Client: My target has a phenylalanine on a loop, right beside an arginine. It is a SUF system NifU family Fe-S cluster assembly protein from Roseimicrobium, possibly just one domain.

The target sequence is: MLTPEVCEAVLRDHYRNPRHRGVCEGALQREKVENPACGDVVTLTLCLSSEPEPAITCARFEGAGCAASQAGASLVLSMVQGLKTEEASRLLDRFCEVMTSGSADPEAHHEEFGDAGALLSLARFPARVVCATLAAQLLRAVLAEQG

My starting minibinder, 66 residues long, is: SNEYKEALRRIVLEGGADEEGAIEVYEELLEIMKAEGYSGEDKFDFLLYAMRILEEVEERERKKRQ

Predicted starting complex, target first:
């Protein structure tokens, strides 16, 4: 259940105890995005399996910025770990679409996004949406280039 | 901190702001907090509080239509 109280707890937990922070060992892909309005920076490293349909074997972030960008990166990278890149791309496209829609009910998307659905509680704050989706936007762009 | 939460509640709820107005007040207060050097955790806690204020604004607006 992603009640308002649970969403707050999830967001606070991922801010205080971010998952997947760091650098993927051996990664050749190091991508960076910056939010010019607030100066938030997210850097991603990514490792994929060597298969016809590659899977994400490691996705990690580093960054300095607001709590929304840190919690956003933590939740988004947790959501996509181990997924095939095609599946991750579809999920990230959908997530960004809902986040930028201007309003969304976290509970309505809990099955679809898991705990990352807690980020939807920020959808009504346009400037927070930009911060909260930095990692998702960067990752979807990186995955779109994998062809 | 508590003073920004109190200011948001007073301006928005006692002042009768709609959702758009509440978001604007939140963003203005956040900019002041940034300029005064508040921690990331304090600003995040303020954001979470603002989410609760918006829930109250929406409930008030819904009741007005009834």

Consultant: That is target F125, which meets the binder's second and third helices. The third also lies against target L11, R12 and Y15. Every structure and effect on binding here is a computational prediction, not a measurement.

Client: True or false: F44→L/L47→Q/R52→D in the binder strengthens predicted binding.

Consultant: False; predicted binding is far weaker. Originally, binder F44 rests on target L11, Y15 and A67, binder L47 on target L122, F125 and R128, and binder R52 pairs with target E8. The candidate has no reliable placement. Lost hydrophobic contact and a reversed charge could both contribute.

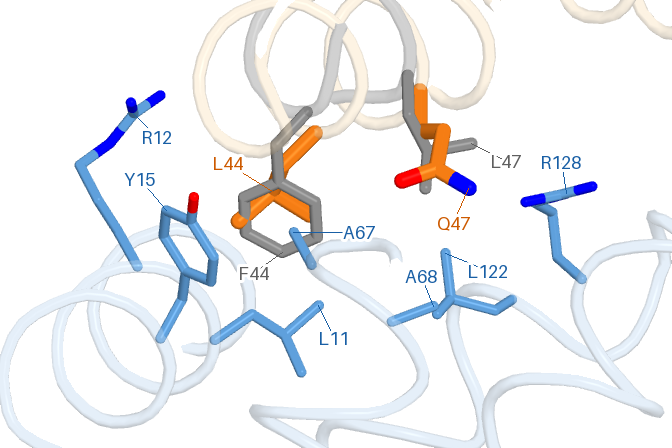
Binder F44→L/L47→Q near target L11, Y15, L122 and R128, with old side chains gray, new ones orange and target residues blue. Throughout, dashed lines are the polar contacts of just the one model drawn; some don't hold up in repeat predictions, and the text doesn't count them.

Client: Is F44→H/D45→L worth synthesizing if my goal is tighter predicted binding?

Consultant: No, it is predicted to bind far worse, and its position becomes uncertain. Histidine puts a more polar ring against target L11 and Y15, while leucine cannot keep D45's salt bridge to target R12. Either could be responsible.

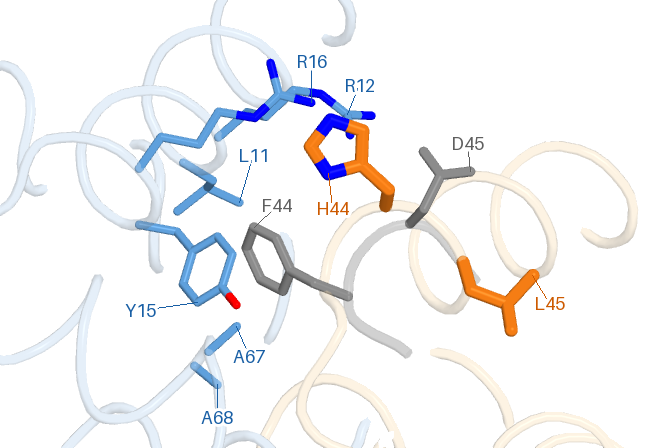
F44→H/D45→L laid onto the earlier pose, near target L11, R12 and Y15.

Client: Is M51→F/E55→P/E58→K expected to bind worse than the starting design?

Consultant: Yes, it is predicted to be worse. The phenylalanine keeps M51's contacts with target S121 and F125 and adds target P4. But proline loses E55's contact with P4 and may distort the helix, while lysine turns a salt bridge with target R124 into likely repulsion.

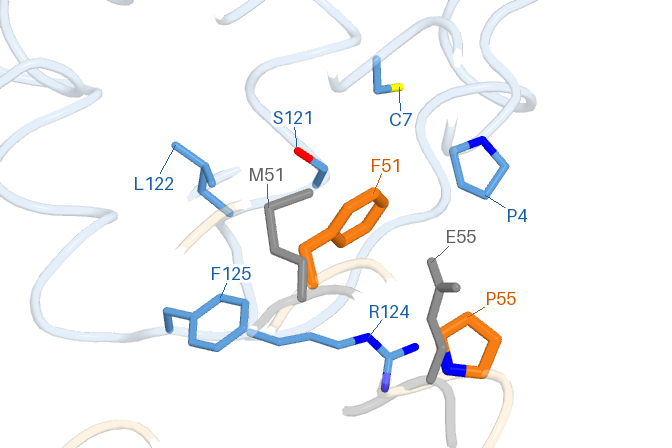
M51→F/E55→P near target P4, S121 and F125.

Client: True or false: L54→D/E55→Q tightens modelled binding.

Consultant: False; modelled binding falls sharply, with no dependable arrangement. Binder L54 lies against target R124 and F125, and E55 against target P4. A carboxylate beside the F125 ring is a plausible culprit, though the glutamine may contribute.

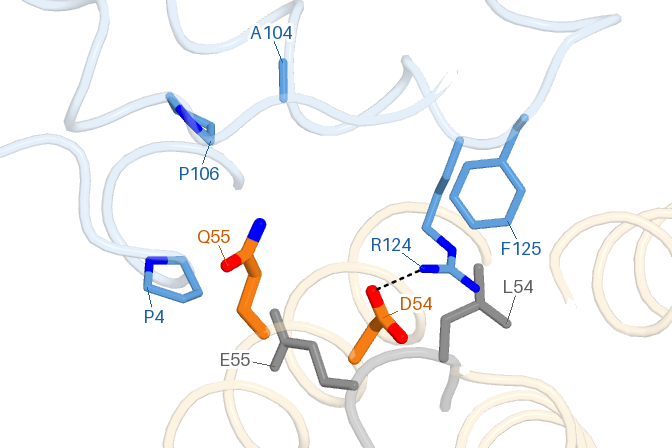
L54→D/E55→Q near target P4, R124 and F125.

Client: Is I23→V/G40→Q worth making?

Consultant: Yes, it is predicted to bind better, and it becomes the current lead. The smaller valine still touches target F125. Glutamine brushes target G65 and C66 as well as Y15 and A67, which glycine already grazes. Binder Y26 gains target R128, while binder E41 loses a backbone hydrogen bond to Y15. The fit may be subtly better, but neither substitution can take sole credit.

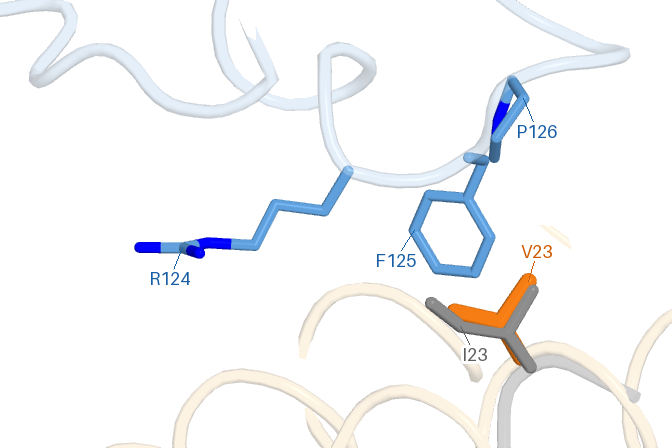
I23→V beside target R124, F125 and P126.

Client: Is Y26→I/D45→A/L47→K expected to bind worse than the current lead?

Consultant: Yes, far worse by prediction, with no trustworthy binding position. It removes the binder ring lying on target F125 and R128, and the salt bridge to target R12. It also puts a positive charge where leucine meets target L122 and R128. Any of these could hurt.

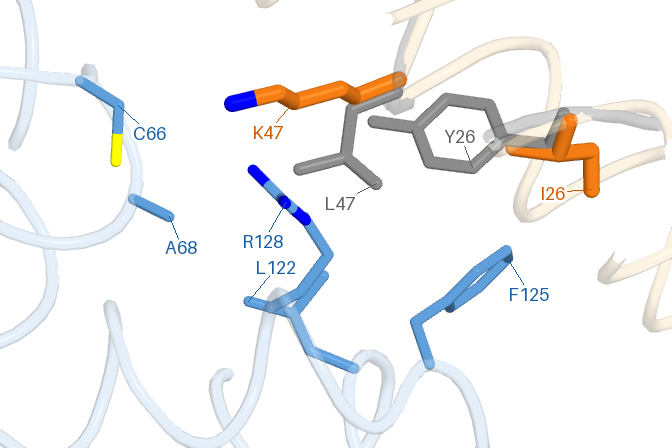
L47→K/Y26→I laid onto the earlier pose, near target L122, F125 and R128.

Client: True or false: A50→L improves computed binding.

Consultant: False; computed binding is far weaker. Binder A50 sits directly against target F125, and with leucine the complex has no convincing arrangement. This lone substitution suggests that alanine's small size leaves room for the ring.

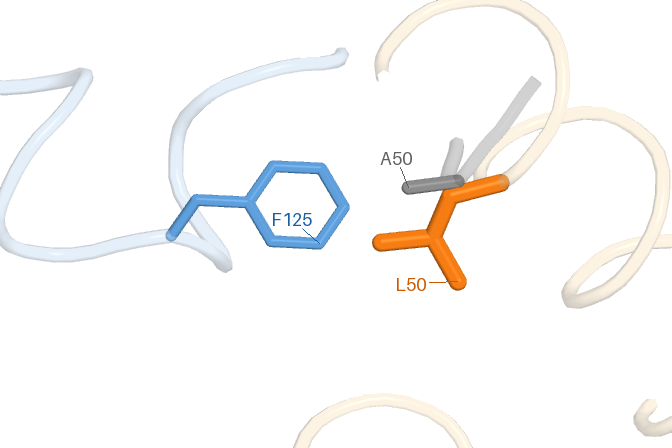
A50→L beside target F125.

Client: Would E6→R be worth synthesizing?

Consultant: Probably not; predicted binding looks unchanged. Neither side chain on the binder's first helix makes lasting contact with the target, which may be why reversing the charge matters so little.

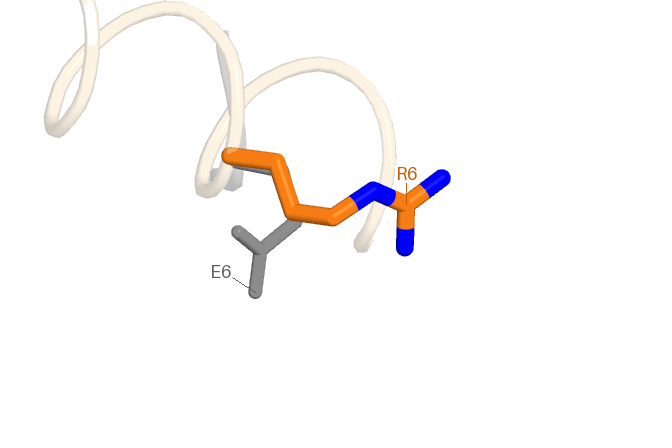
E6→R, with no target residue close enough to draw.

Client: Is G21→Q predicted to bind worse than the current lead?

Consultant: No, it is expected to bind about the same, so the lead stays. This position is on the binder's second helix, but neither glycine nor glutamine engages the target.

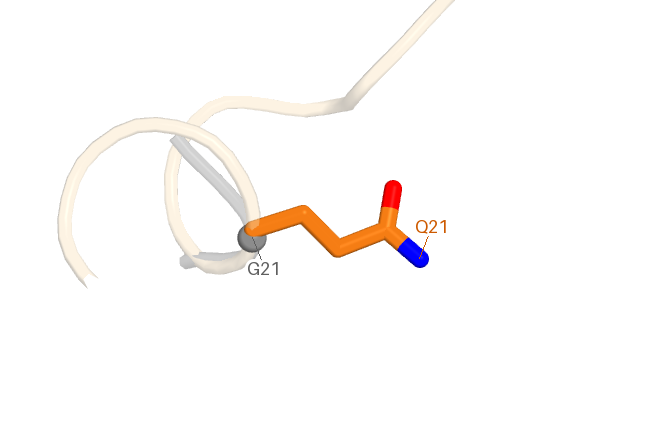
G21→Q, with no target residue near enough to show.

Client: True or false: Y38→F/L54→V/E58→L strengthens predicted binding.

Consultant: True, predicted binding improves, making this the current lead. Binder loop position 38 has no stable target contact either way. Valine keeps target F125 but releases target R124, while leucine at 58 lies against R124 without the former salt bridge. Nonpolar packing along the arginine may be enough, though the contacts do not clearly explain the gain.

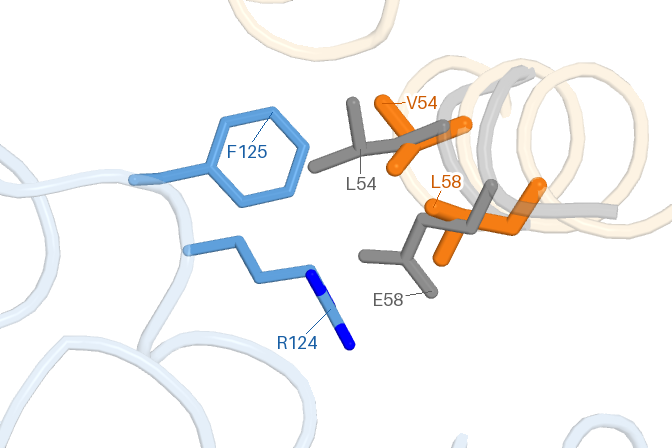
L54→V/E58→L beside target R124 and F125.

Client: Is E27→D/L30→F/M51→E worth making?

Consultant: No, it is expected to bind far worse. In the current lead, binder E27 forms a salt bridge with target R128, which the shorter aspartate loses. Phenylalanine at 30 makes fuller contact with R128 than leucine does. Binder M51 touches target L11, L122 and F125, whereas glutamate touches only S121 and F125. Charge in that greasy patch is likely costly, although the binder also loses contacts elsewhere, including E41's bridge to target R16.

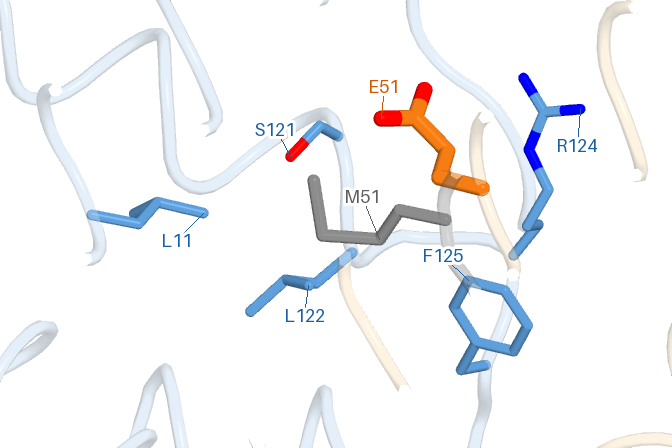
M51→E among target L11, S121, L122 and F125.

Client: Is F44→Y/L48→M/E55→L predicted to bind worse than the current lead?

Consultant: Yes, it is expected to be worse. Tyrosine keeps F44's contacts and hydrogen bonds to the backbone of target L11 and R12. However, methionine retains only target E8, dropping L48's contacts with L11 and R12, and binder M51 also loses L11. Leucine at 55 still touches target P4. The new hydrogen bonds may not repay the lost packing.

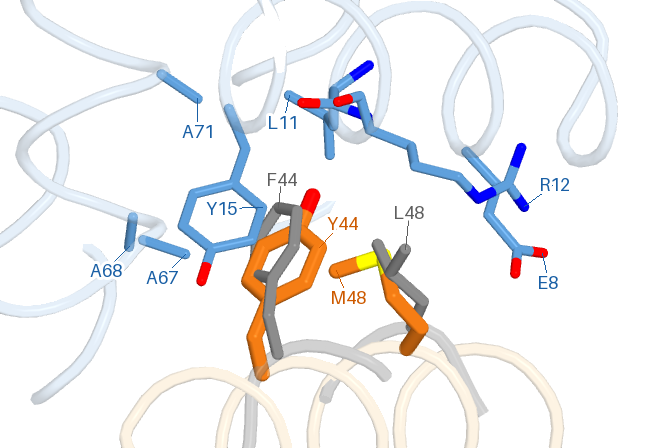
F44→Y/L48→M near target E8, L11, R12 and Y15.

Client: True or false: E27→D/R52→E tightens modelled binding.

Consultant: False; modelled binding weakens. Aspartate again fails to reach target R128, and glutamate at 52 replaces a salt bridge to target E8 with like charges side by side. Both plausibly contribute.

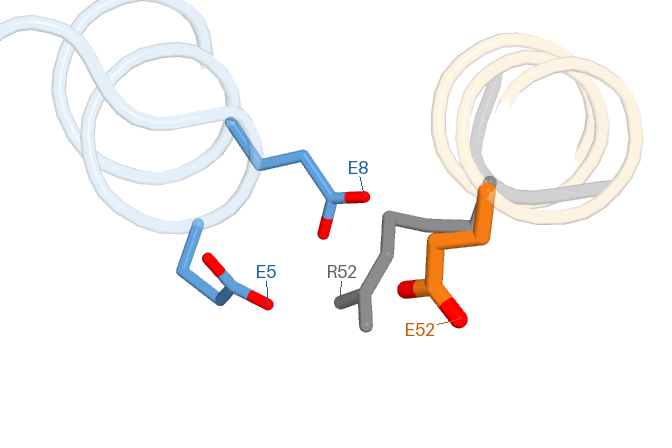
R52→E near target E5 and E8.

Client: Is E55→R worth synthesizing?

Consultant: Yes, its predicted binding is stronger, and it becomes the current lead. Arginine keeps the contact with target P4 and adds a salt bridge to target E8, which binder R52 now also leans against. As the only substitution, it suggests that this acidic spot favors a positive partner.

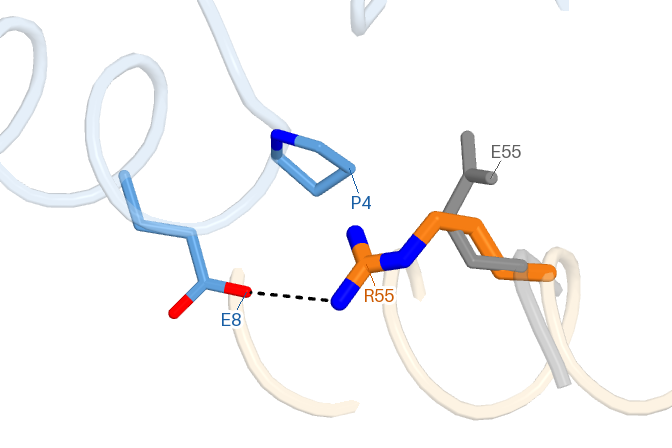
E55→R beside target P4 and E8.

Client: Is L30→H/Q40→F expected to bind worse than the current lead?

Consultant: No, about the same is predicted, so the lead stays. Histidine hydrogen bonds to target R128, which leucine only grazes. Phenylalanine settles on target G65 and C66 but gives up glutamine's light touch on Y15 and A67. Binder E41 stops packing against target Y15, and binder M51 against target L122, so gains and losses may cancel.

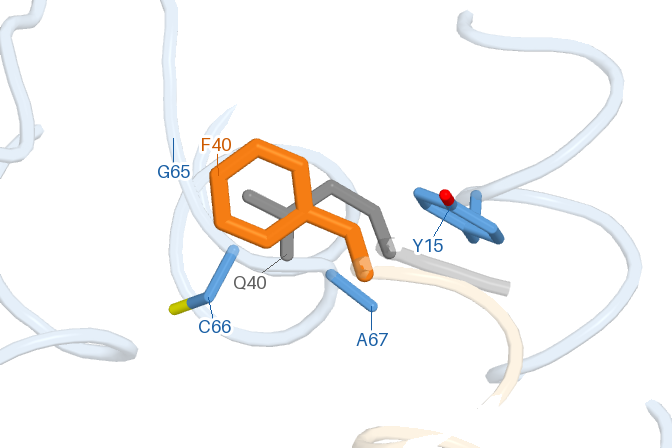
Q40→F near target Y15, G65, C66 and A67.

Client: True or false: Y26→F/Y49→E improves computed binding.

Consultant: False; predicted binding is far weaker. Without its hydroxyl, the ring at 26 keeps target F125 but loses R128. Binder E27 gains contacts with target F125 and A127, while binder L48 loses target R12, suggesting a shifted fit. Position 49 has no persistent target contact either way, but glutamate there might disturb the binder's own fold, so the hydroxyl cannot be blamed alone.

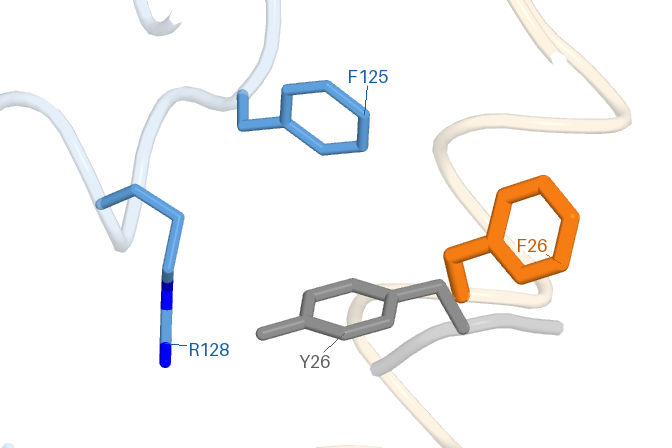
Y26→F beside target F125 and R128.

Client: Which design is best overall?

Consultant: The one carrying I23→V/Y38→F/G40→Q/L54→V/E55→R/E58→L. It is predicted to bind far better than the start, with a confidently modelled interface.

Its sequence is: SNEYKEALRRIVLEGGADEEGAVEVYEELLEIMKAEGFSQEDKFDFLLYAMRIVREVLERERKKRQ

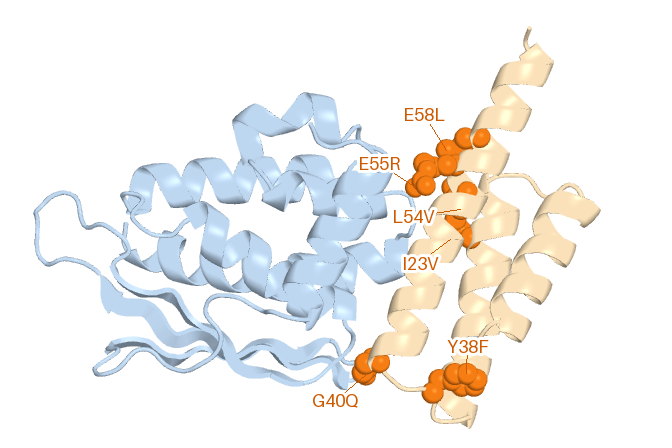
The final complex, with the target pale blue, the binder pale orange and side chains that differ from the start as orange spheres.

Client: What does this target want from a binder?

Consultant: The predictions favor a snug, largely nonpolar pocket around target F125, made from binder V23, Y26, A50, M51 and V54, with position 50 kept small. They also favor hydrophobic side chains along the third helix: F44 against target L11 and Y15, L47 against target L122, L48 against target R12, and L58 against target R124.

Around that core, the favored design matches charges. Binder R52 and R55 face target E8, while binder E19, E27, E41 and D45 pair with target R124, R128, R16 and R12, respectively.

The predictions argue against bulk at binder position 50, charge at 47, 51 or 54, an acid at 52, a shorter acid at 27, proline at 55, and replacing Y26 or F44. Most of those warnings come from combined substitutions; the clearest individual lessons are alanine at 50 and arginine at 55.